Researcher: The binder covers an N-terminal strand, the loop after it and an acidic, partly aromatic patch on a DUF2442 domain-containing protein from Eubacteriales.

The target sequence is MYIIDGIAYASQKMQETFVTAVKPLDDMMMIVTFGSGEKRLYDASQLLDFPAFQPLKDETVFMNAKVEYGVVTWADGEIDIAPETMYENSYEYQ

The starting minibinder is SLLDFYKQKVAPYGASKGVSLKKTMKFLELAFEKARFDEDRIILSKEDFSELRKRSNELGISDEQIDNLMDAFINTFQEYKEKLINAYLNQ

Folding the sequences together gives this model.
């Protein structure tokens, strides 16, 4: 972003990867539906390598996943993950 | 609504840049306070942007993340205008 004579201009275009639905499964797996309609299988256990995601060890927290403004969240929005990260680290599903 | 459209467009991008959903929502509040919308442009003085940056830094949002979120804020306005024009033309 840069400002010329009080007018703001963008320097980069925005990515459009977003999530429309999730279905948490056993073993910390998730079916994730993206804005394209594509469904993918995401292994959320890989998130446990990061301190911010440690609460997902609790199955009740993990299974209560939601989608808020195109982003997967847990714990009432206290934990979230980038849709692009989910897409890039997921497997084909149907 | 304009605000709802902004949330839907900016939140996934903010997350991809390492900004939590809650921080992105607070950033959008600050951006709407400081920026003005004029036909095809976003009006933001360097002084108002400096204040926006300071407030955002206090929330733990880095200068690089602010630059990325502002790019999304600016691009989202253009998309919203295009959406409204297309809806009008197709009625």
């Amino acid at each position: 972003m840069y400002i010329i004579d009080g007018i703001a201009y963008a320097s980069q275009k925005m990515q459009e990867t977003f999530v429309t639905a999730v279905k948490p499964l056993d073993d910390m797996m998730m079916i994730v539906t993206f804005g394209s309609g594509e469904k993918r299988l995401y292994d959320a256990s890989q998130l446990l390598d990061f301190p911010a995601f440690q609460p997902l060890k609790d199955e009740t927290v993990f299974m209560n996943a939601k989608v808020e403004y195109g982003v997967v969240t847990w714990a009432d929005g206290e934990i979230d993950i980038a849709p692009e990260t989910m897409y890039e680290n997921s497997y084909e599903y149907q | 609504s304009l605000l709802d459209f902004y949330k839907q467009k900016v939140a996934p991008y903010g997350a991809s840049k390492g900004v939590s959903l809650k921080k992105t929502m607070k950033f959008l509040e600050l951006a709407f306070e400081k920026a003005r919308f004029d036909e095809d442009r976003i009006i933001l003085s360097k002084e108002d942007f400096s204040e926006l940056r300071k407030r955002s830094n206090e929330l733990g949002i880095s200068d690089e993340q602010i630059d990325n979120l502002m790019d999304a804020f600016i691009n989202t306005f253009q998309e919203y205008k295009e959406k409204l024009i297309n809806a009008y033309l197709n009625q």

Modeller: All structures here are computed, and each effect comes from comparing predicted interfaces, not from measurement. Every mutant is judged against the parent, the best binder so far.

Researcher: Binder Lys34 has no steady contact, and Asn75 hydrogen-bonds to the backbone of target Gln12. Is the predicted effect of K34Y with N75Q on affinity positive, negative or null?

Modeller: Positive, so this becomes the parent. Tyr34 makes no steady contact either. Gln75 keeps the bond, adds one to the target's Met14 backbone and lies against Ala10, Lys13 and Met14. Its extra reach probably helps, though two things change here.

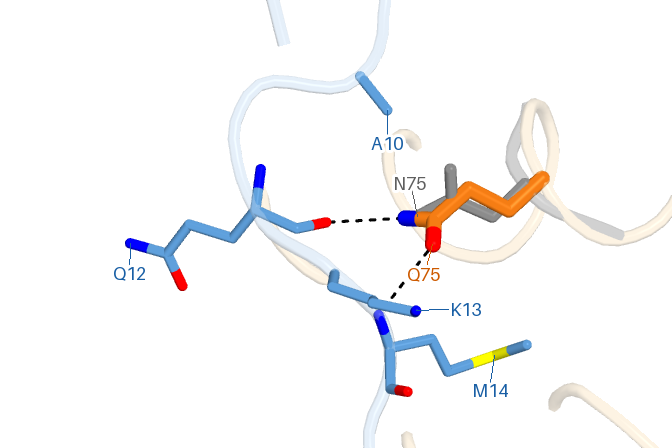
N75Q beside target Ala10, Gln12, Lys13 and Met14, with the old side chain gray, the new orange and the target blue. Here and below, any dashes link polar atoms that lie close in one sampled model; the discussion ignores those that don't recur across predictions.

Researcher: Binder Leu21 rests on target Glu68, and its backbone bonds to Asp80. Does L21K send predicted binding up, down or flat?

Modeller: Down, sharply. Lysine keeps both contacts and adds a salt bridge to Glu68, which may not repay the loss of leucine's branched, nonpolar shape.

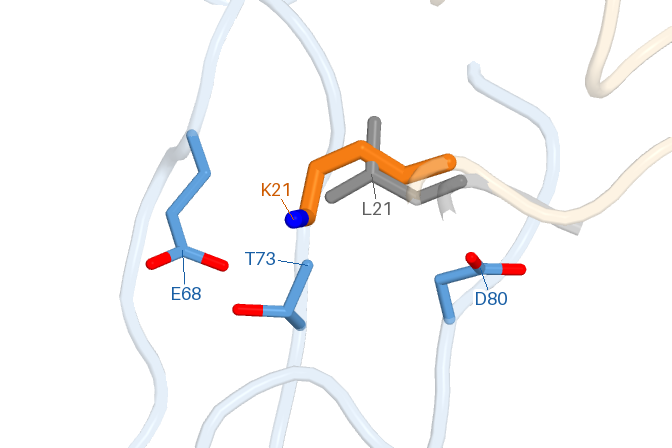
L21K with target Glu68, Thr73 and Asp80.

Researcher: Binder Phe49 leans on target Met1 and Ile3. Is F49D expected to increase affinity?

Modeller: Yes, and it is carried forward. Asp49 keeps only Ile3, and the binder loses contacts from Lys46 and Asp71. That doesn't explain the gain; perhaps a small acid suits the target's positively charged amino terminus.

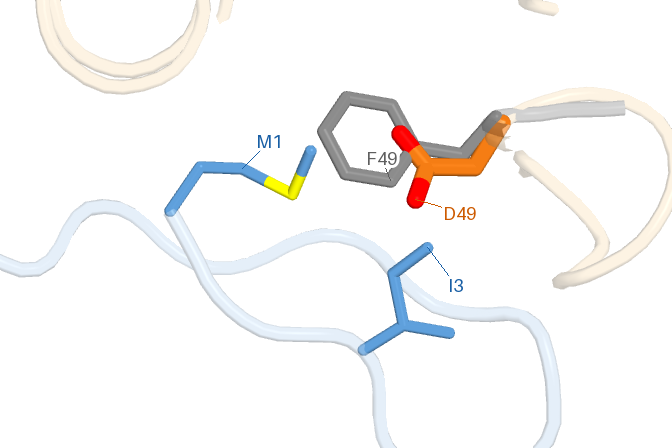
F49D with target Met1 and Ile3.

Researcher: Binder Ala15 sits against target Ala82. Is the A15R mutant predicted to bind less well than the parent?

Modeller: Yes, much less well. Arginine gains a salt bridge and a hydrogen bond with target Asp80, but may be too bulky here.

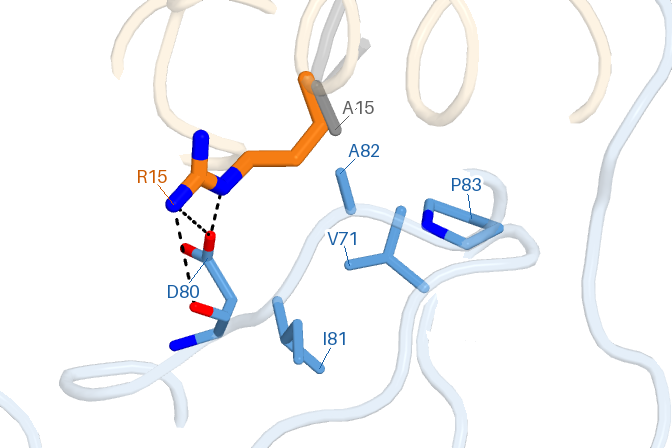
A15R with target Val71, Asp80, Ala82 and Pro83.

Researcher: Binder Lys7 touches target Tyr69, while Asp71 bonds to the backbone of target Met1, Ser11 and Gln12. What do K7R and D71N together do to modelled binding?

Modeller: It weakens. Arg7 still touches Tyr69. Asn71 loses the Gln12 backbone bond, though it gains one to Ser11. A carboxylate may suit this cluster of backbone groups better, but either replacement could be responsible.

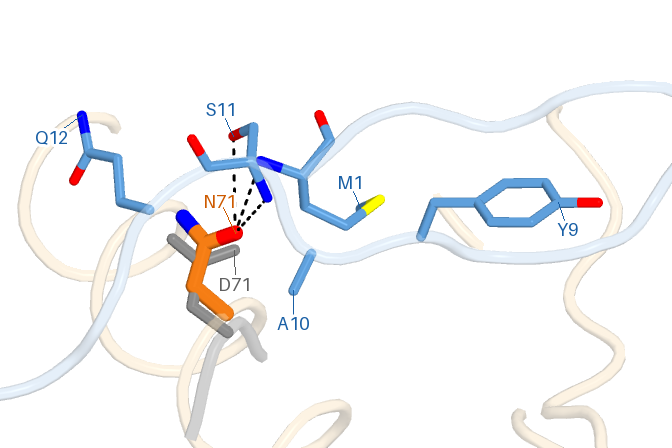
D71N with target Met1, Ala10, Ser11 and Gln12.

Researcher: Binder Met25 grazes target Tyr69, and Asp49 touches target Ile3. Is the computed effect of M25S with D49Y positive, negative or null?

Modeller: Negative. Ser25 loses its contact, although binder Asp4 and Leu21 now meet Tyr69. Tyr49 regains target Met1, as phenylalanine had it. This fits a ring being unhelpful there, though M25S may contribute.

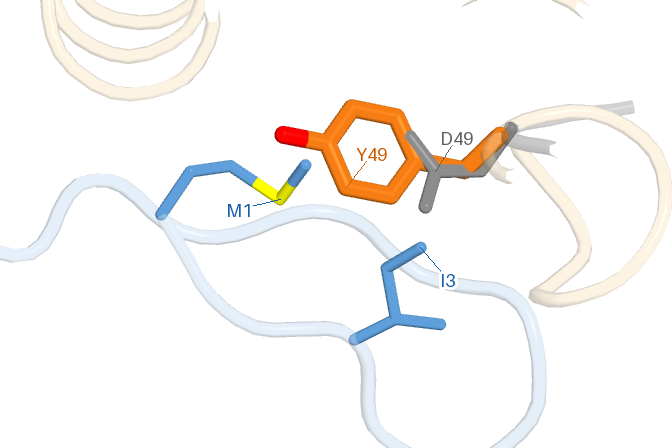
D49Y with target Met1 and Ile3.

Researcher: Binder Lys22 forms a salt bridge with target Glu78, and Arg53 brushes target Met1. With K22N and R53I, is predicted binding up, down or flat?

Modeller: Far down. Asn22 only skims target Gly77 and Glu78, and Ile53 has no steady partner. The lost salt bridge is a plausible cause, but it isn't isolated.

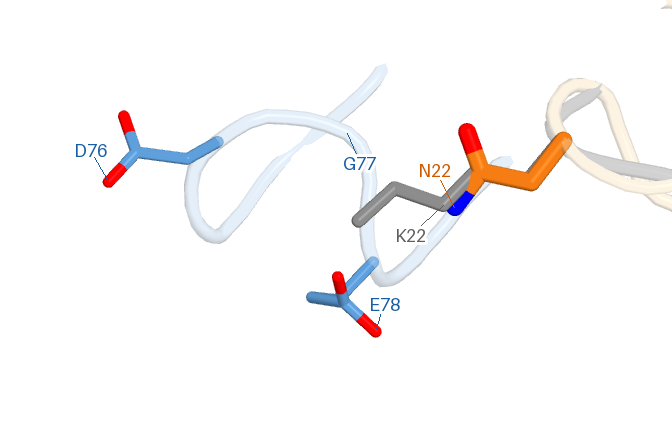
K22N with target Asp76, Gly77 and Glu78.

Researcher: Binder Lys17 has no steady contact. Ile42 pairs its backbone with target Ala8 and nestles against it. Are K17L and I42H expected to raise affinity?

Modeller: No, a large decrease is expected. Leu17 stays out of contact. His42 keeps the backbone pairing but loses the packing, and binder Gln75 no longer rests on target Met14. This strand position may need a nonpolar, beta-branched residue, though K17L could matter too.

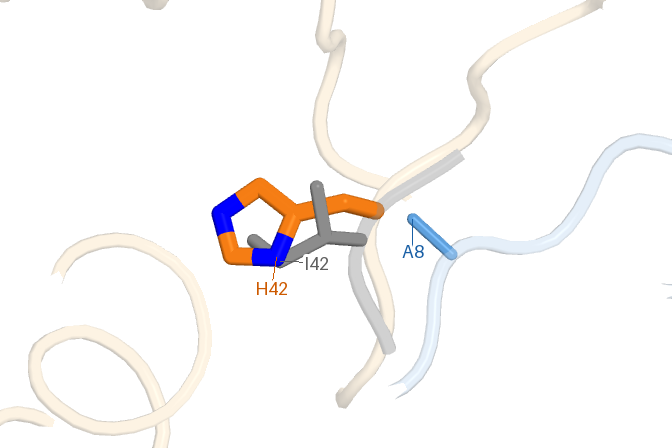
I42H with target Ala8.

Researcher: Binder Ala15 rests on target Ala82, and Arg53 grazes target Met1. Does A15G with R53F bind less well in the prediction?

Modeller: Yes, less well. Gly15 hardly reaches Ala82, and Phe53 still only grazes Met1. Glycine removes a methyl group and may loosen the helix. Alanine thus seems the right size, although R53F clouds the comparison.

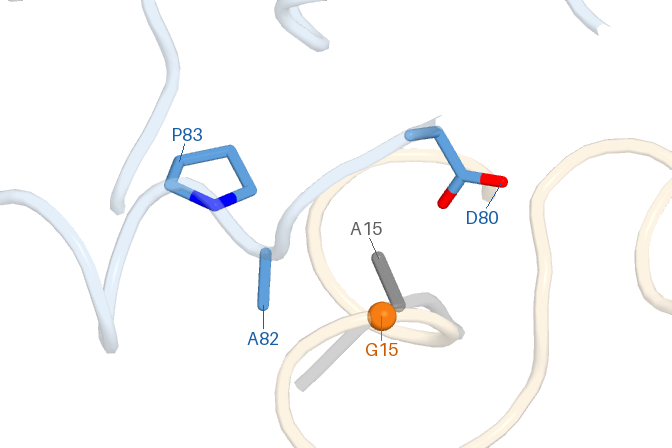
A15G with target Asp80, Ala82 and Pro83.

Researcher: Binder Gln75 bonds to the backbone of target Gln12 and Met14. What consequence does Q75N have for predicted binding?

Modeller: It becomes weaker. Asparagine loses the Met14 bond and the contacts with target Ala10 and Lys13. This lone reversal supports glutamine's length as a source of the first mutant's gain.

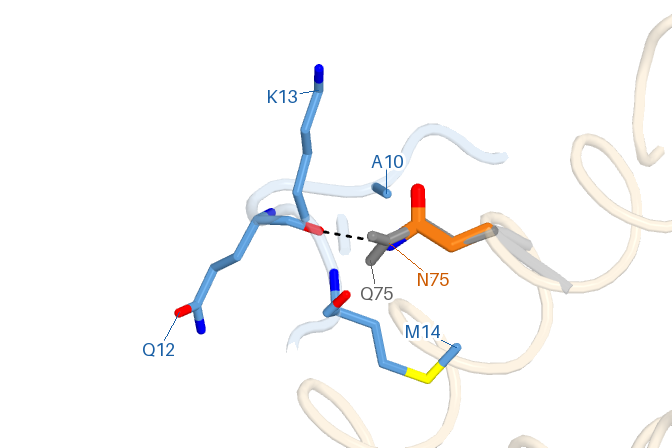
Q75N with target Ala10, Gln12, Lys13 and Met14.

Researcher: Binder Arg53 skims target Met1, and Asp71 holds the backbone of target Met1, Ser11 and Gln12. Is the modelled effect of R53Y with D71V positive, negative or null?

Modeller: Strongly negative. Tyr53 makes no steady contact. Val71 merely touches Gln12, since its side chain cannot hydrogen-bond, and binder Gln75 loses its Gln12 bond too. That broken network likely matters, though R53Y may share the cost.

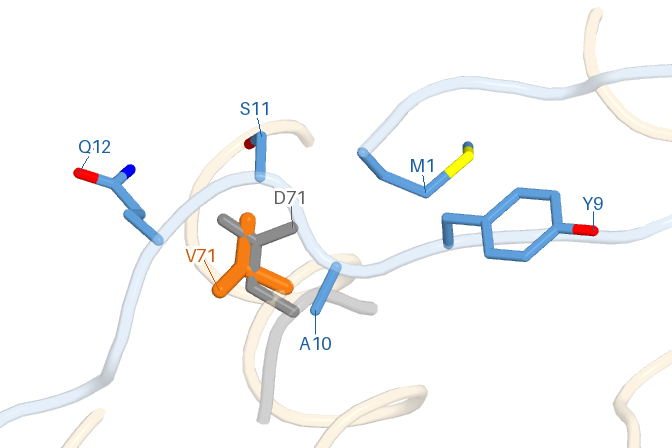
D71V with target Met1, Ala10, Ser11 and Gln12.

Researcher: Binder Asp49 touches target Ile3, and Asn68 brushes target Gln12. Do D49R and N68G move computed binding up, down or flat?

Modeller: Down, by a lot. Arg49 still meets Ile3, but binder Leu44 no longer does, and Gly68 has no steady contact. Positive charge near the target's amino terminus may hurt, as may glycine in a helix.

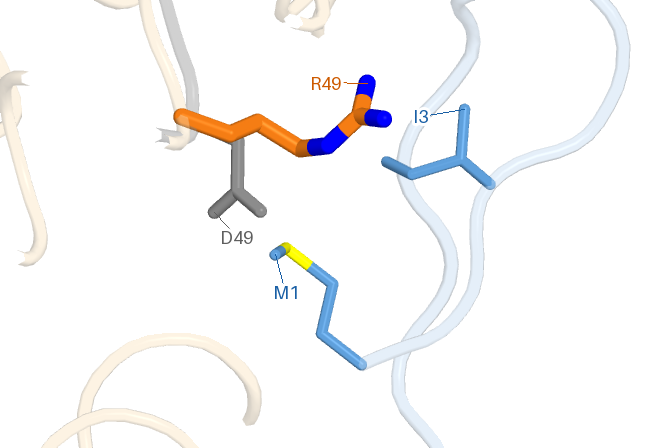
D49R with target Met1 and Ile3.

Researcher: Binder Tyr6 has no steady contact, and Ser20 just reaches target Asp80. Are Y6F and S20R expected to increase affinity?

Modeller: Yes, and both enter the parent. Phe6 stays out of contact. Arg20 forms a salt bridge with Asp80 and bonds to its backbone, while binder Lys22 gains a bond to the target's Asp76 backbone. The loop may give arginine room that position 15 lacks, though Y6F could also contribute.

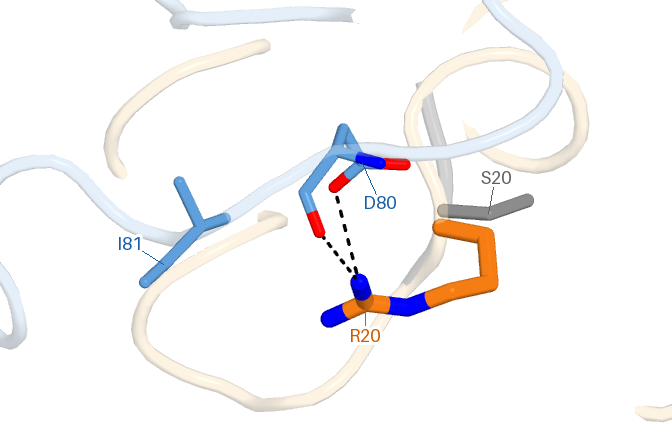
S20R with target Asp80 and Ile81.

Researcher: Binder Ala11 lightly touches target Tyr69 and Val71. Is A11I predicted to bind less well?

Modeller: No, about as well, so the parent stays. Isoleucine settles against Tyr69 while binder Leu21 loses target Glu68, perhaps an even trade.

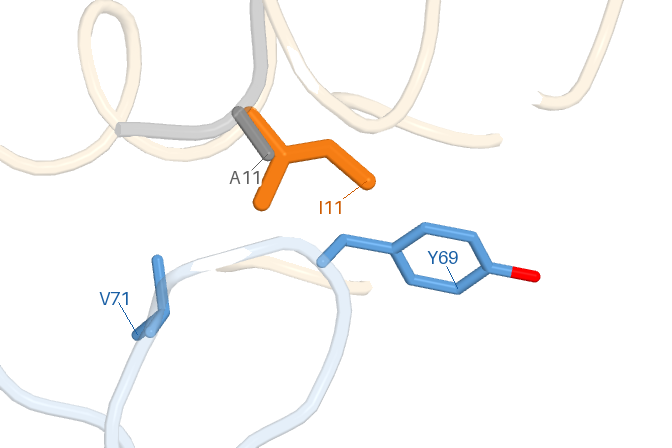
A11I with target Tyr69 and Val71.

Researcher: Binder Lys9 forms a salt bridge with target Glu16, and Asp67 grazes target Met1. What do K9F and D67E do to predicted binding?

Modeller: It weakens. Phe9 trades the bridge for contact with target Met14, and Glu67 bonds to the Met1 backbone. Binder Pro12, Tyr13 and Asp71 each lose an interaction. The new contacts seem not to cover these losses, whichever replacement causes them.

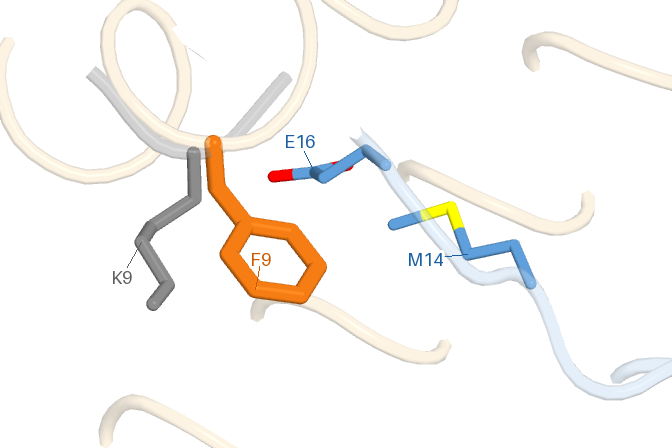
K9F with target Met14 and Glu16.

Researcher: Binder Gln8 lies against target Tyr69. Is the computed effect of Q8Y positive, negative or null?

Modeller: Essentially null, and it is not kept. Tyrosine meets the same residue, so its ring apparently adds little.

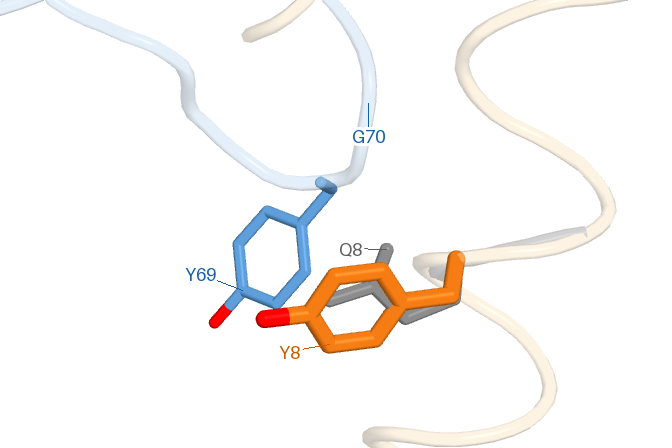
Q8Y with target Tyr69 and Gly70.

Researcher: Binder Pro12 fits against target Phe18, Gly70, Val71 and Pro83, and Tyr13 against target Met14 and Gln15. With P12L and Y13F, is predicted binding up, down or flat?

Modeller: Steeply down. Leu12 loses Val71 and Pro83, and Phe13 swaps Gln15 for target Gln12. Proline's compact ring probably fits this hollow better, though the missing tyrosine hydroxyl may also count.

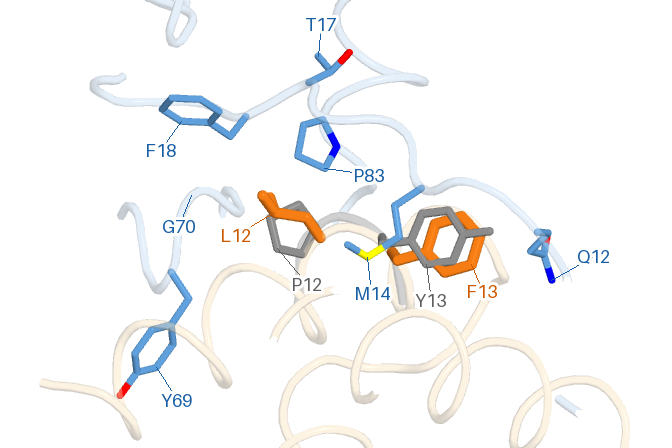
P12L and Y13F with target Gln12, Met14, Phe18, Gly70 and Pro83.

Researcher: Which design is best overall?

Modeller: The one carrying Y6F, S20R, K34Y, F49D and N75Q. It is predicted to bind far better than the start, with a confidently modelled interface.

Its sequence is SLLDFFKQKVAPYGASKGVRLKKTMKFLELAFEYARFDEDRIILSKEDDSELRKRSNELGISDEQIDNLMDAFIQTFQEYKEKLINAYLNQ

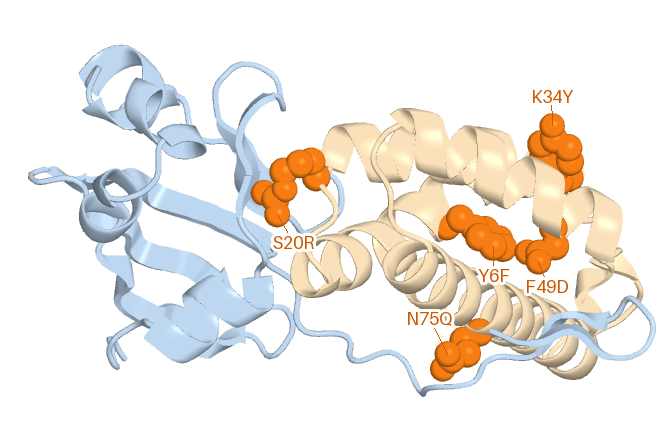
The final complex, with the target pale blue, the binder pale orange and the side chains that differ from the start as orange spheres.

Researcher: What does this target want from a binder?

Modeller: Along the target's N-terminal stretch, the predictions favor binder Ile42 pairing with Ala8, a small acid at 49, and Asp71 and Gln75 bonding to exposed backbone. On the other patch, they favor compact Pro12 and Ala15, and nonpolar Leu21. Binder Lys9, Arg20 and Lys22 supply positive charge for target Glu16, Asp80 and Glu78. Evidence for positions 9, 12, 20, 22, 42 and 71 comes only from paired replacements.

The predictions argue against arginine at 15 or lysine at 21, even with a new salt bridge, and against bulk at 49 or a shorter amide at 75. Larger side chains at 8 and 11 bring no expected gain.